The target was leucyl/phenylalanyl-tRNA--protein transferase from Aeromonas.

Target sequence: SPQSRASAAPDAYNTQQELHIGRSLQKCLRRTPFEIYINRAFDDVIAACAAPRRTASGTWISAPMIDAYRRLHRLGHAHSIEIWQDDQLQAGLYGLSLGRLFCGESMFSRIDNGAKLAMVALCRHFAGHGGALIDCQMQNDFLATLGVQEWPRQRFLTTLATLTRQPLQEGCWQPRRISL

Starting minibinder: MNRTDLRESLARLLAVIGNADDEQFQKAFRKFVQALQDFEDDEEVEFEFEDSDGKVRVARIAPEGDAYGLFVEFR

This is the structural model for those sequences.
């Protein structure tokens, strides 16, 4: 029904699924050199995600919320995945890490396929450190092509309780360059 | 796009404790995470936290339609 679909079901990605990498993304991976970083420039990522944002559902991120996420980052709870070309930040995403669950907050891209690259990087890197589920708040038409699914509310809440109690492998969010 | 209940509940908590020092902020955040872990459908969970003025407040995670929301009350 409209009320149950519109209000409750989170879009989530189970990291045990194989990623589908389409032809356009494969071309991007081959044509243009890029570097992927964890937590190199969190402040720049969140600022880029916040720049000219519309309020469609009352979820506009405000200056106090930006400041709060910067604190969460400093305290080791919020993290960024970044796509760099020619020493310029071109795309990225940030979110909250709670044990084996990552809650994606927002993303931006200044290049074709930048958001897809950042999401693929997140999925592979997080899974490689024991991450199990990514709660995707980043509305994008490509998320379904990567395997993002709506989850029933009860299943999501039960899974959240389990995963947030389980640790990631050490070093998952240490600032560094990574590769796909 | 659907917003996850986690994001909206976190936003409400952060708005109340935004000026707290890092220790108070971390304690409140940990209590929020514990409350999410204990939350069950149709049953609310409460936790106490200290705001930046040292005043004890009560937060609740409770059903809100097909989702859940965080509600903060004074004591």
């Amino acid at each position: 029904s409209p009320q149950s679909r519109a209000s409750a079901a989170p879009d989530a990605y189970n990291t045990q699924q194989e990623l589908h990498i389409g032809r356009s993304l494969q071309k991007c991976l081959r044509r243009t050199p890029f570097e992927i970083y964890i937590n190199r420039a969190f402040d720049d990522v969140i600022a880029a995600c916040a720049a000219p944002r519309r309020t469609a559902s009352g979820t506009w991120i405000s200056a106090p919320m930006i400041d709060a996420y910067r604190r969460l980052h400093r305290l080791g709870h919020a993290h960024s995945i970044e796509i760099w070309q020619d020493d310029q930040l071109q795309a990225g995403l940030y979110g909250l890490s709670l044990g084996r669950l990552f809650c994606g907050e927002s993303m931006f891209s200044r290049i074709d396929n930048g958001a897809k690259l950042a999401m693929v990087a997140l999925c592979r890197h997080f899974a490689g450190h024991g991450g199990a589920l990514i709660d995707c708040q980043m509305q994008n038409d490509f998320l379904a092509t990567l395997g993002v699914q709506e989850w029933p509310r009860q299943r999501f809440l039960t899974t959240l309780a389990t995963l947030t109690r389980q640790p990631l492998q050490e070093g998952c969010w240490q600032p560094r360059r990574i590769s796909l | 796009m659907n917003r996850t209940d986690l994001r909206e509940s976190l936003a409400r908590l952060l708005a109340v404790i935004g000026n707290a020092d890092d220790e108070q902020f971390q304690k409140a955040f940990r209590k929020f995470v514990q409350a999410l872990q204990d939350f069950e459908d149709d049953e609310e969970v409460e936790f106490e936290f200290e705001d930046s003025d040292g005043k004890v407040r009560v937060a609740r995670i409770a059903p809100e339609g097909d989702a859940y929301g965080l509600f903060v009350e004074f004591r």

Nothing here was measured; every structure and outcome was predicted.

## Variant 1

The binder received three swaps: I to S at position 17, F to L at 25 and Q to K at 37. I17 had grazed the target's R71, F25 had rested against R71, L72 and L75, and Q37 had hydrogen-bonded to T164 and R165.

Predicted binding went down sharply, and no reliable pose emerged. A smaller side chain at 25 and a positive charge near the target's R165 were both plausible causes.

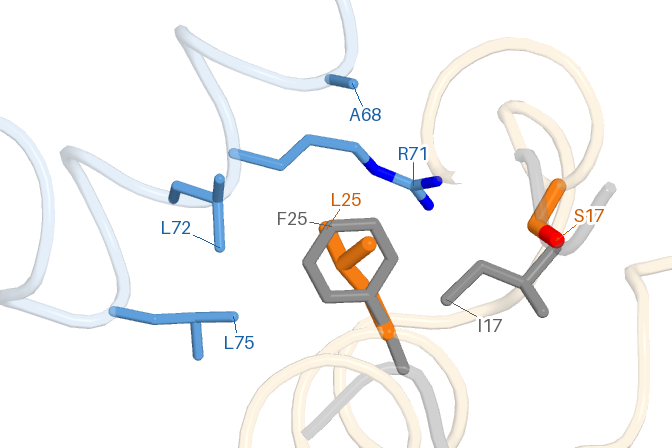
The swaps at 25 and 17 beside target A68, R71, L72 and L75, with old side chains gray, new ones orange and target residues blue. The close-ups each come from a single predicted structure, whose polar contacts are dashed; the text goes by what most predictions agree on, which may be fewer bonds.

## Variant 2

The swaps were A to G at position 11 and D to Q at 22. A11 had touched the target's M65, while D22 had formed salt bridges with R71 and R74.

The variant's modelled affinity was far below that of the incumbent, the best design so far. Its placement was uncertain. Glutamine could not replace the negative charge, and glycine may have loosened the binder's first helix.

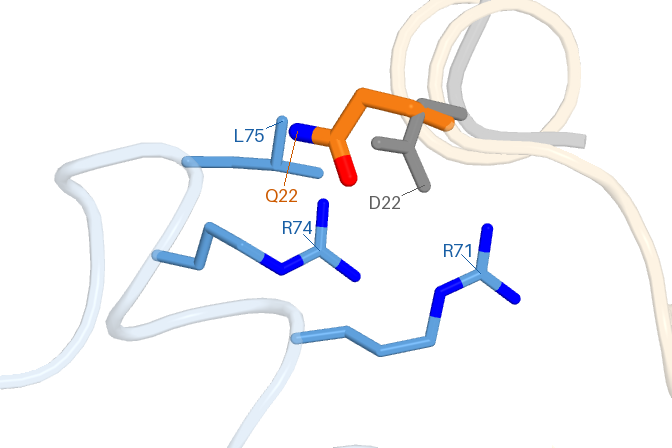
D to Q at 22 near target R71, R74 and L75, with the variant laid onto the earlier pose.

## Variant 3

L went to Y at position 10, N to D at 19 and V to E at 33. The old residues made only light contacts: L10 with the target's Y69, L72 and L96, N19 with R71, and V33 with L98.

If tested, this variant would be expected to finish far behind the incumbent. No dependable pose was found. Added bulk at 10 or a charge at 33 may have suited the target's leucines poorly.

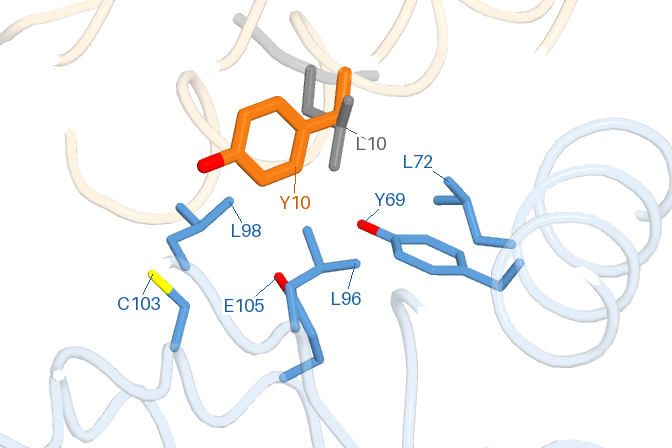
L to Y at 10 among target Y69, L72, L96, L98, C103 and E105.

## Variant 4

D became H at position 22, and A became D at 67. D22 had paired with the target's R71 and R74, and A67's backbone had hydrogen-bonded to R153.

Put simply, the binder was predicted to stick much less tightly, with no convincing pose. Like glutamine, histidine lacked the negative charge, which suggested that the arginines favored an acid, although neither swap came alone.

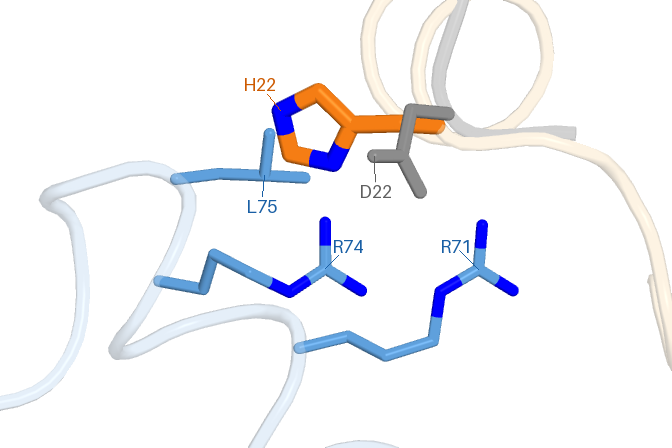
D to H at 22 near target R71, R74 and L75, with the variant laid onto the earlier pose.

## Variant 5

The swaps were N to S at position 2 and Q to M at 37. N2 had brushed the target's R5, A6 and S7; Q37 had hydrogen-bonded to both the side chain and backbone of T164.

Per the model, recognition was probably impaired. S2 made no lasting contact. M37 lay against the target's T164 and R165 but lost the hydrogen bonds to T164, a likely cost of removing the amide. The binder shifted, and its D38 lost a salt bridge to R165.

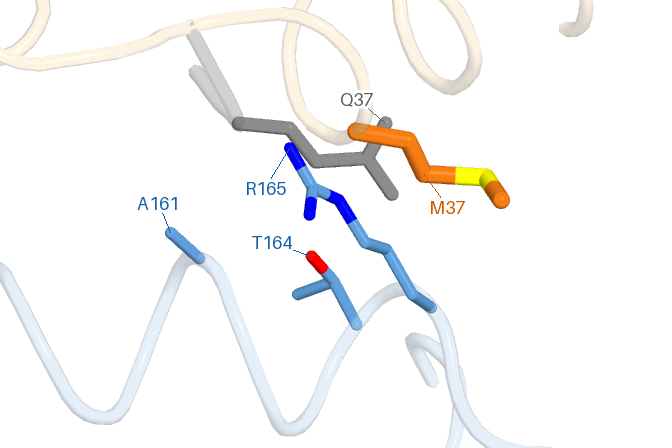
Q to M at 37 beside target A161, T164 and R165.

## Variant 6

Q changed to Y at position 26, Q to D at 37 and D to Y at 66. Q26 had hydrogen-bonded to the target's H77, Q37 to T164 and R165, and D66, through its backbone, to R153.

Computed binding fell steeply, leaving no trustworthy pose. Aspartate is shorter than glutamine and lacks its hydrogen-bond donor, but either tyrosine could also have been responsible.

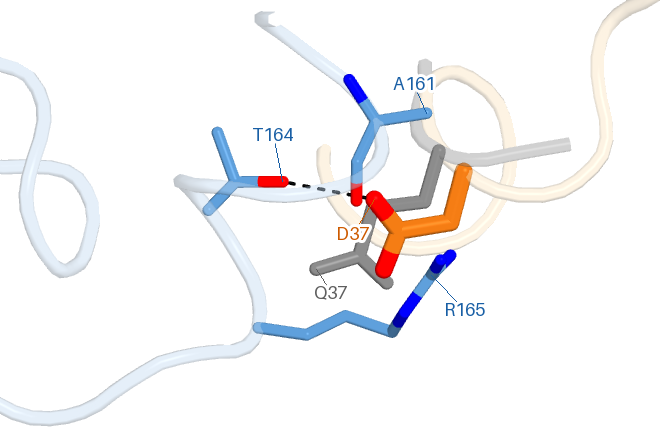
Q to D at 37 beside target A161, T164 and R165.

## Variant 7

R became D at position 7, and D became E at 66. R7 had made a salt bridge with the target's E105 and a hydrogen bond to Q137; D66 had touched S7, A8 and R153.

Predicted affinity seemed about the same as the incumbent's. D7 sat near the like-charged target E105, and E66 had no stable partner. In the shifted pose, however, the binder's R3 took over the salt bridge, perhaps offsetting the loss.

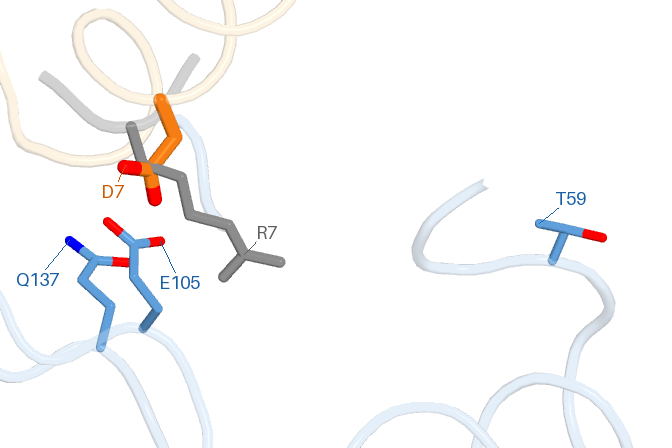
R to D at 7 near target T59, E105 and Q137.

## Variant 8

The swaps were R to I at position 3 and F to Y at 29. R3 had skimmed the target's D135 and Q137, while F29 had nestled against L72, H77, L96 and L98.

The variant was expected to come out behind the incumbent. The pose moved, bringing I3 onto the target's L157, and Y29 kept only L72 and H77. Losing either the arginine or the ring's leucine contacts could have explained the decline.

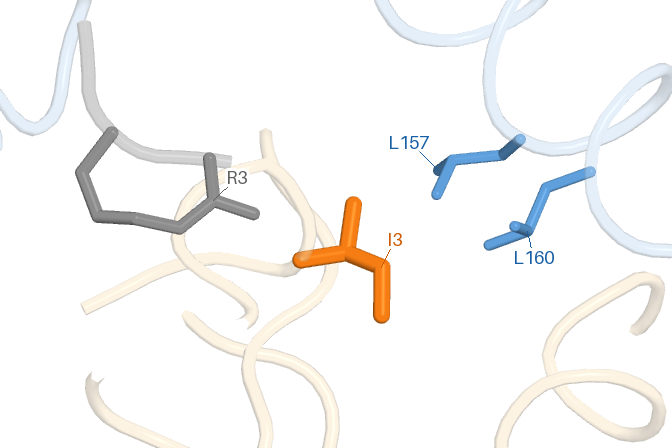
R to I at 3 near target L157 and L160, with the old binder laid onto the new pose.

## Variant 9

N went to F at position 2, E to S at 8 and Q to D at 37. N2 had grazed the target's N-terminal end, E8 had no regular partner, and Q37 had engaged T164 and R165.

In short, the modelled grip was much weaker, and the pose was unresolved. Because the other two positions had contributed little contact, suspicion fell again on D37.

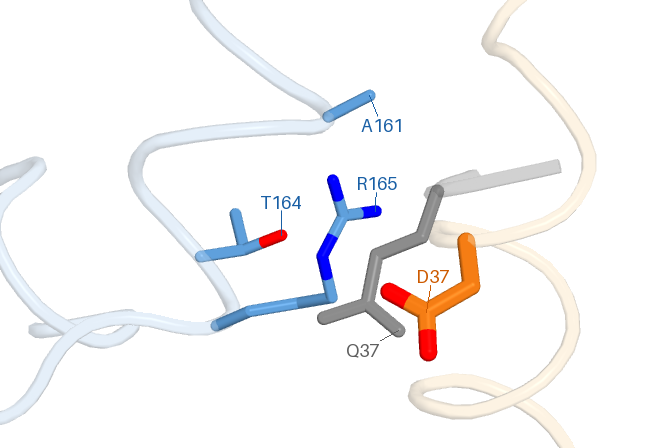
Q to D at 37 with target A161, T164 and R165.

## Variant 10

I became L at position 17, and D became L at 66. I17 had lightly touched the target's R71, and D66 had met S7, A8 and R153.

The model suggested that recognition remained roughly intact. L17 preserved the light touch, L66 made no consistent contact, and the binder's Y68 left the target's L157. As in variant 7, the contacts at 66 appeared dispensable.

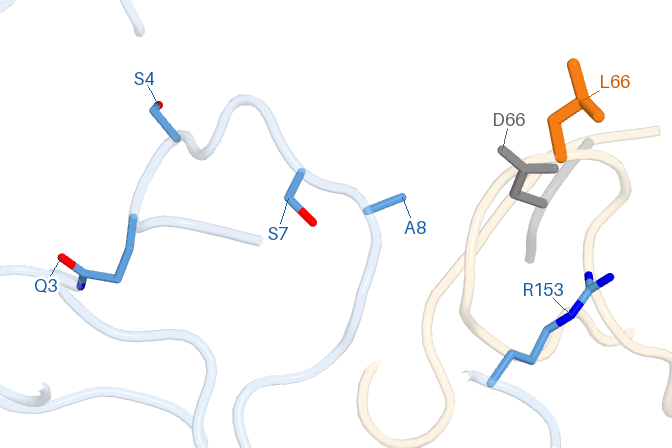
D to L at 66 near target Q3, S4, S7, A8 and R153.

## Variant 11

G changed to A at position 18, Q to D at 26 and F to Y at 29. G18's backbone had hydrogen-bonded to the target's R71, Q26 had bonded to H77, and F29 had contacted L72, H77, L96 and L98.

Predicted binding went up, and this variant became the incumbent. A18 and D26 preserved the hydrogen bonds, and D26 added contact with the target's L75. Y29 again held only L72 and H77, while the binder shifted and its V33 settled against L98. Alanine may have stiffened the loop, but no swap could be credited alone. Tyrosine at 29 was evidently tolerable in this company.

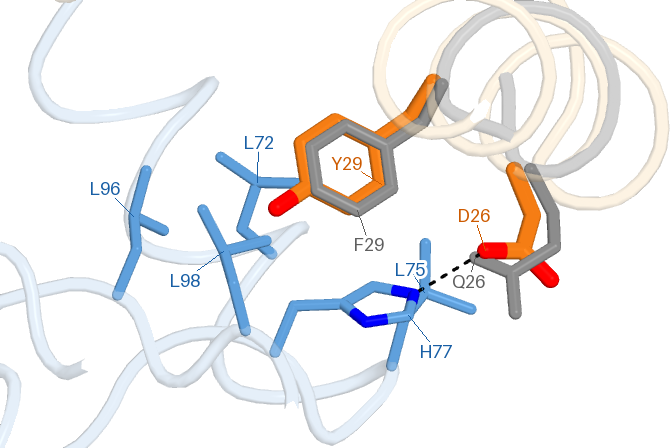
F to Y at 29 and Q to D at 26 beside target L72, L75, H77, L96 and L98.

## Variant 12

The new incumbent received L to A at position 10, F to L at 25 and D to S at 26. L10 had brushed the target's Y69 and L96, F25 had covered A68, R71, L72 and L75, and D26 had engaged L75 and H77.

Computed affinity was far lower than the incumbent's. In a shifted pose, A10 grazed the target's L96 and E105, L25 lost A68 and L75, and S26 lost the bond to H77. The smaller side chains probably left this surface underfilled.

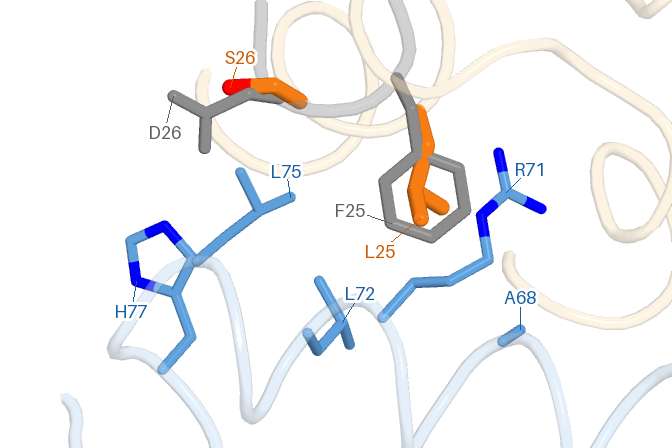
F to L at 25 and D to S at 26 beside target A68, R71, L72, L75 and H77.

## Variant 13

L became F at position 6, and P became R at 63. Neither old residue had maintained contact with the target in the incumbent.

The variant was predicted to come out ahead, and both swaps were carried forward. As the pose adjusted, F6 reached the target's L157 and the binder's Q37 pressed against T164. R63 lay near the like-charged target R153, so the new hydrophobic contact was the more obvious explanation, although removing proline from a strand might also have helped.

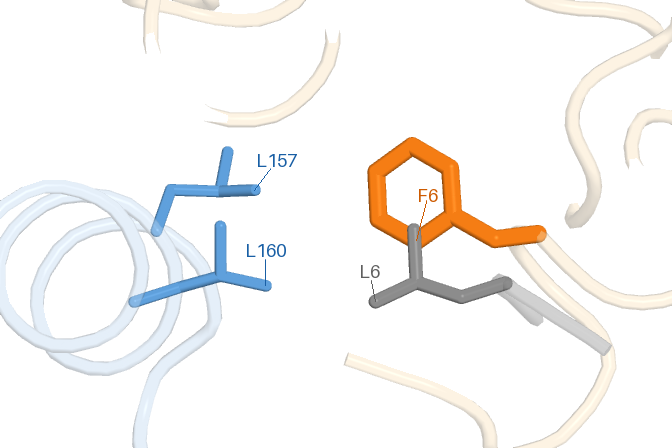
L to F at 6 beside target L157 and L160.

## Variant 14

The swaps were R to N at position 3, L to F at 10 and F to Y at 25. R3 had rested on the target's Q137, L10 had grazed Y69 and L96, and F25 had covered A68, R71, L72 and L75.

Put plainly, the binder was expected to hold far less tightly, and it found no credible pose. A ring at 10, as in variant 3, or a hydroxyl at 25 may have crowded the interface.

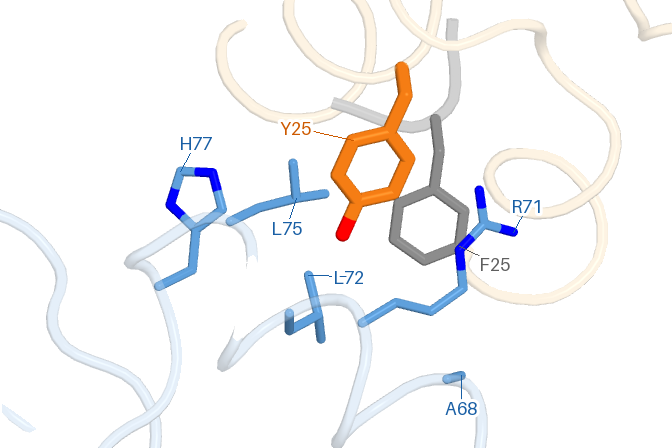
F to Y at 25 near target A68, R71, L72, L75 and H77, with the variant laid onto the earlier pose.

## Variant 15

F went to L at position 25, L to R at 36 and R to M at 63. F25 had occupied its patch around the target's L72, L36 had skimmed L160, and R63 had sat near R153.

According to the model, recognition was probably severely impaired. The pose shifted and L25 lost the target's A68, while R36 and M63 only grazed L160 and R153, respectively. These modest changes did not fully explain so large a drop.

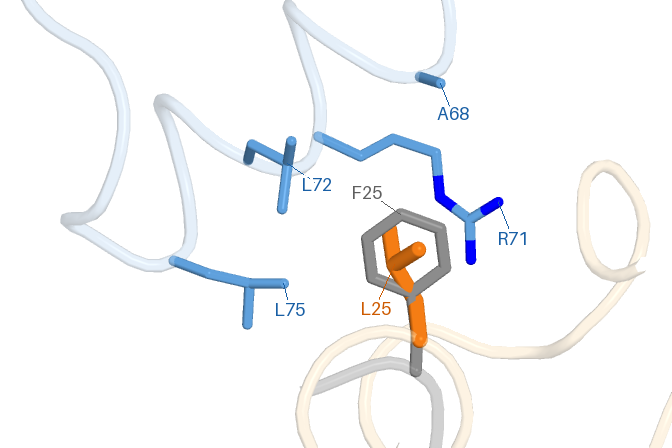
F to L at 25 beside target A68, R71, L72 and L75.

## Variant 16

F became L at position 25, D became E at 26 and Q became N at 37. F25 had spanned the target's A68, R71, L72 and L75, D26 had engaged L75 and H77, and Q37 had held T164 and R165.

Modelled binding dropped greatly. E26 kept its partners, but L25 lost the target's L75, and N37 lost the bond to T164's backbone. The binder shifted, breaking its D38 salt bridge with R165. Both shortened side chains probably lacked the necessary reach.

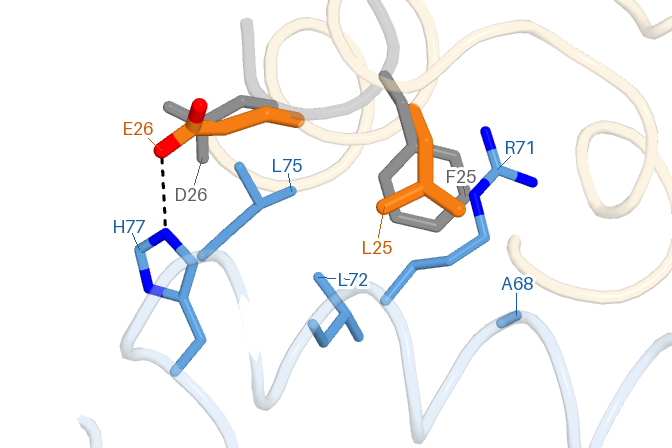
F to L at 25 and D to E at 26 beside target A68, R71, L72, L75 and H77.

## What the target favored

Variant 13 was the best overall, with a confidently modelled interface and far better predicted binding than the start. It combined L to F at position 6, G to A at 18, Q to D at 26, F to Y at 29 and P to R at 63.

Final sequence: MNRTDFRESLARLLAVIANADDEQFDKAYRKFVQALQDFEDDEEVEFEFEDSDGKVRVARIAREGDAYGLFVEFR

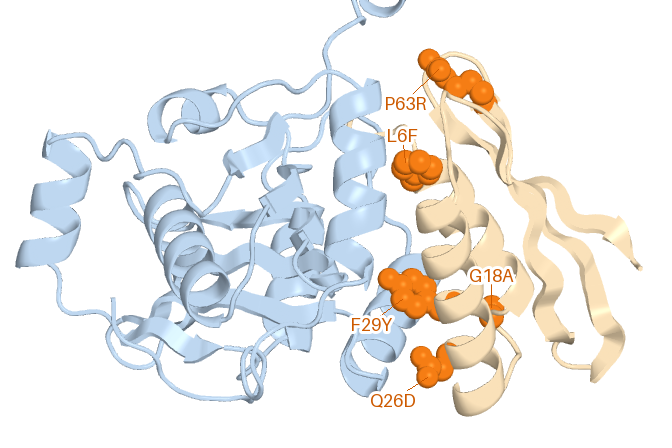
The final complex, with the target pale blue, the binder pale orange and side chains that differ from the start as orange spheres.

The predictions favored a binder whose second helix carried most of the interface. That meant an acid at 22 for the target's R71 and R74, phenylalanine at 25 over A68, L72 and L75, a hydrogen-bonding residue at 26 for H77, and an aromatic ring at 29. Further along, glutamine at 37 suited the target's T164, and the binder's D38 paired with R165. The first helix added hydrophobic contacts through F6, A11 and L14, with an arginine facing the target's E105. Position 66 was permissive.

The predictions disfavored removing the charge at 22, replacing F25 or Q37, and enlarging or shrinking L10. Each of those swaps came with others, so these cautions rested on recurring patterns rather than isolated effects.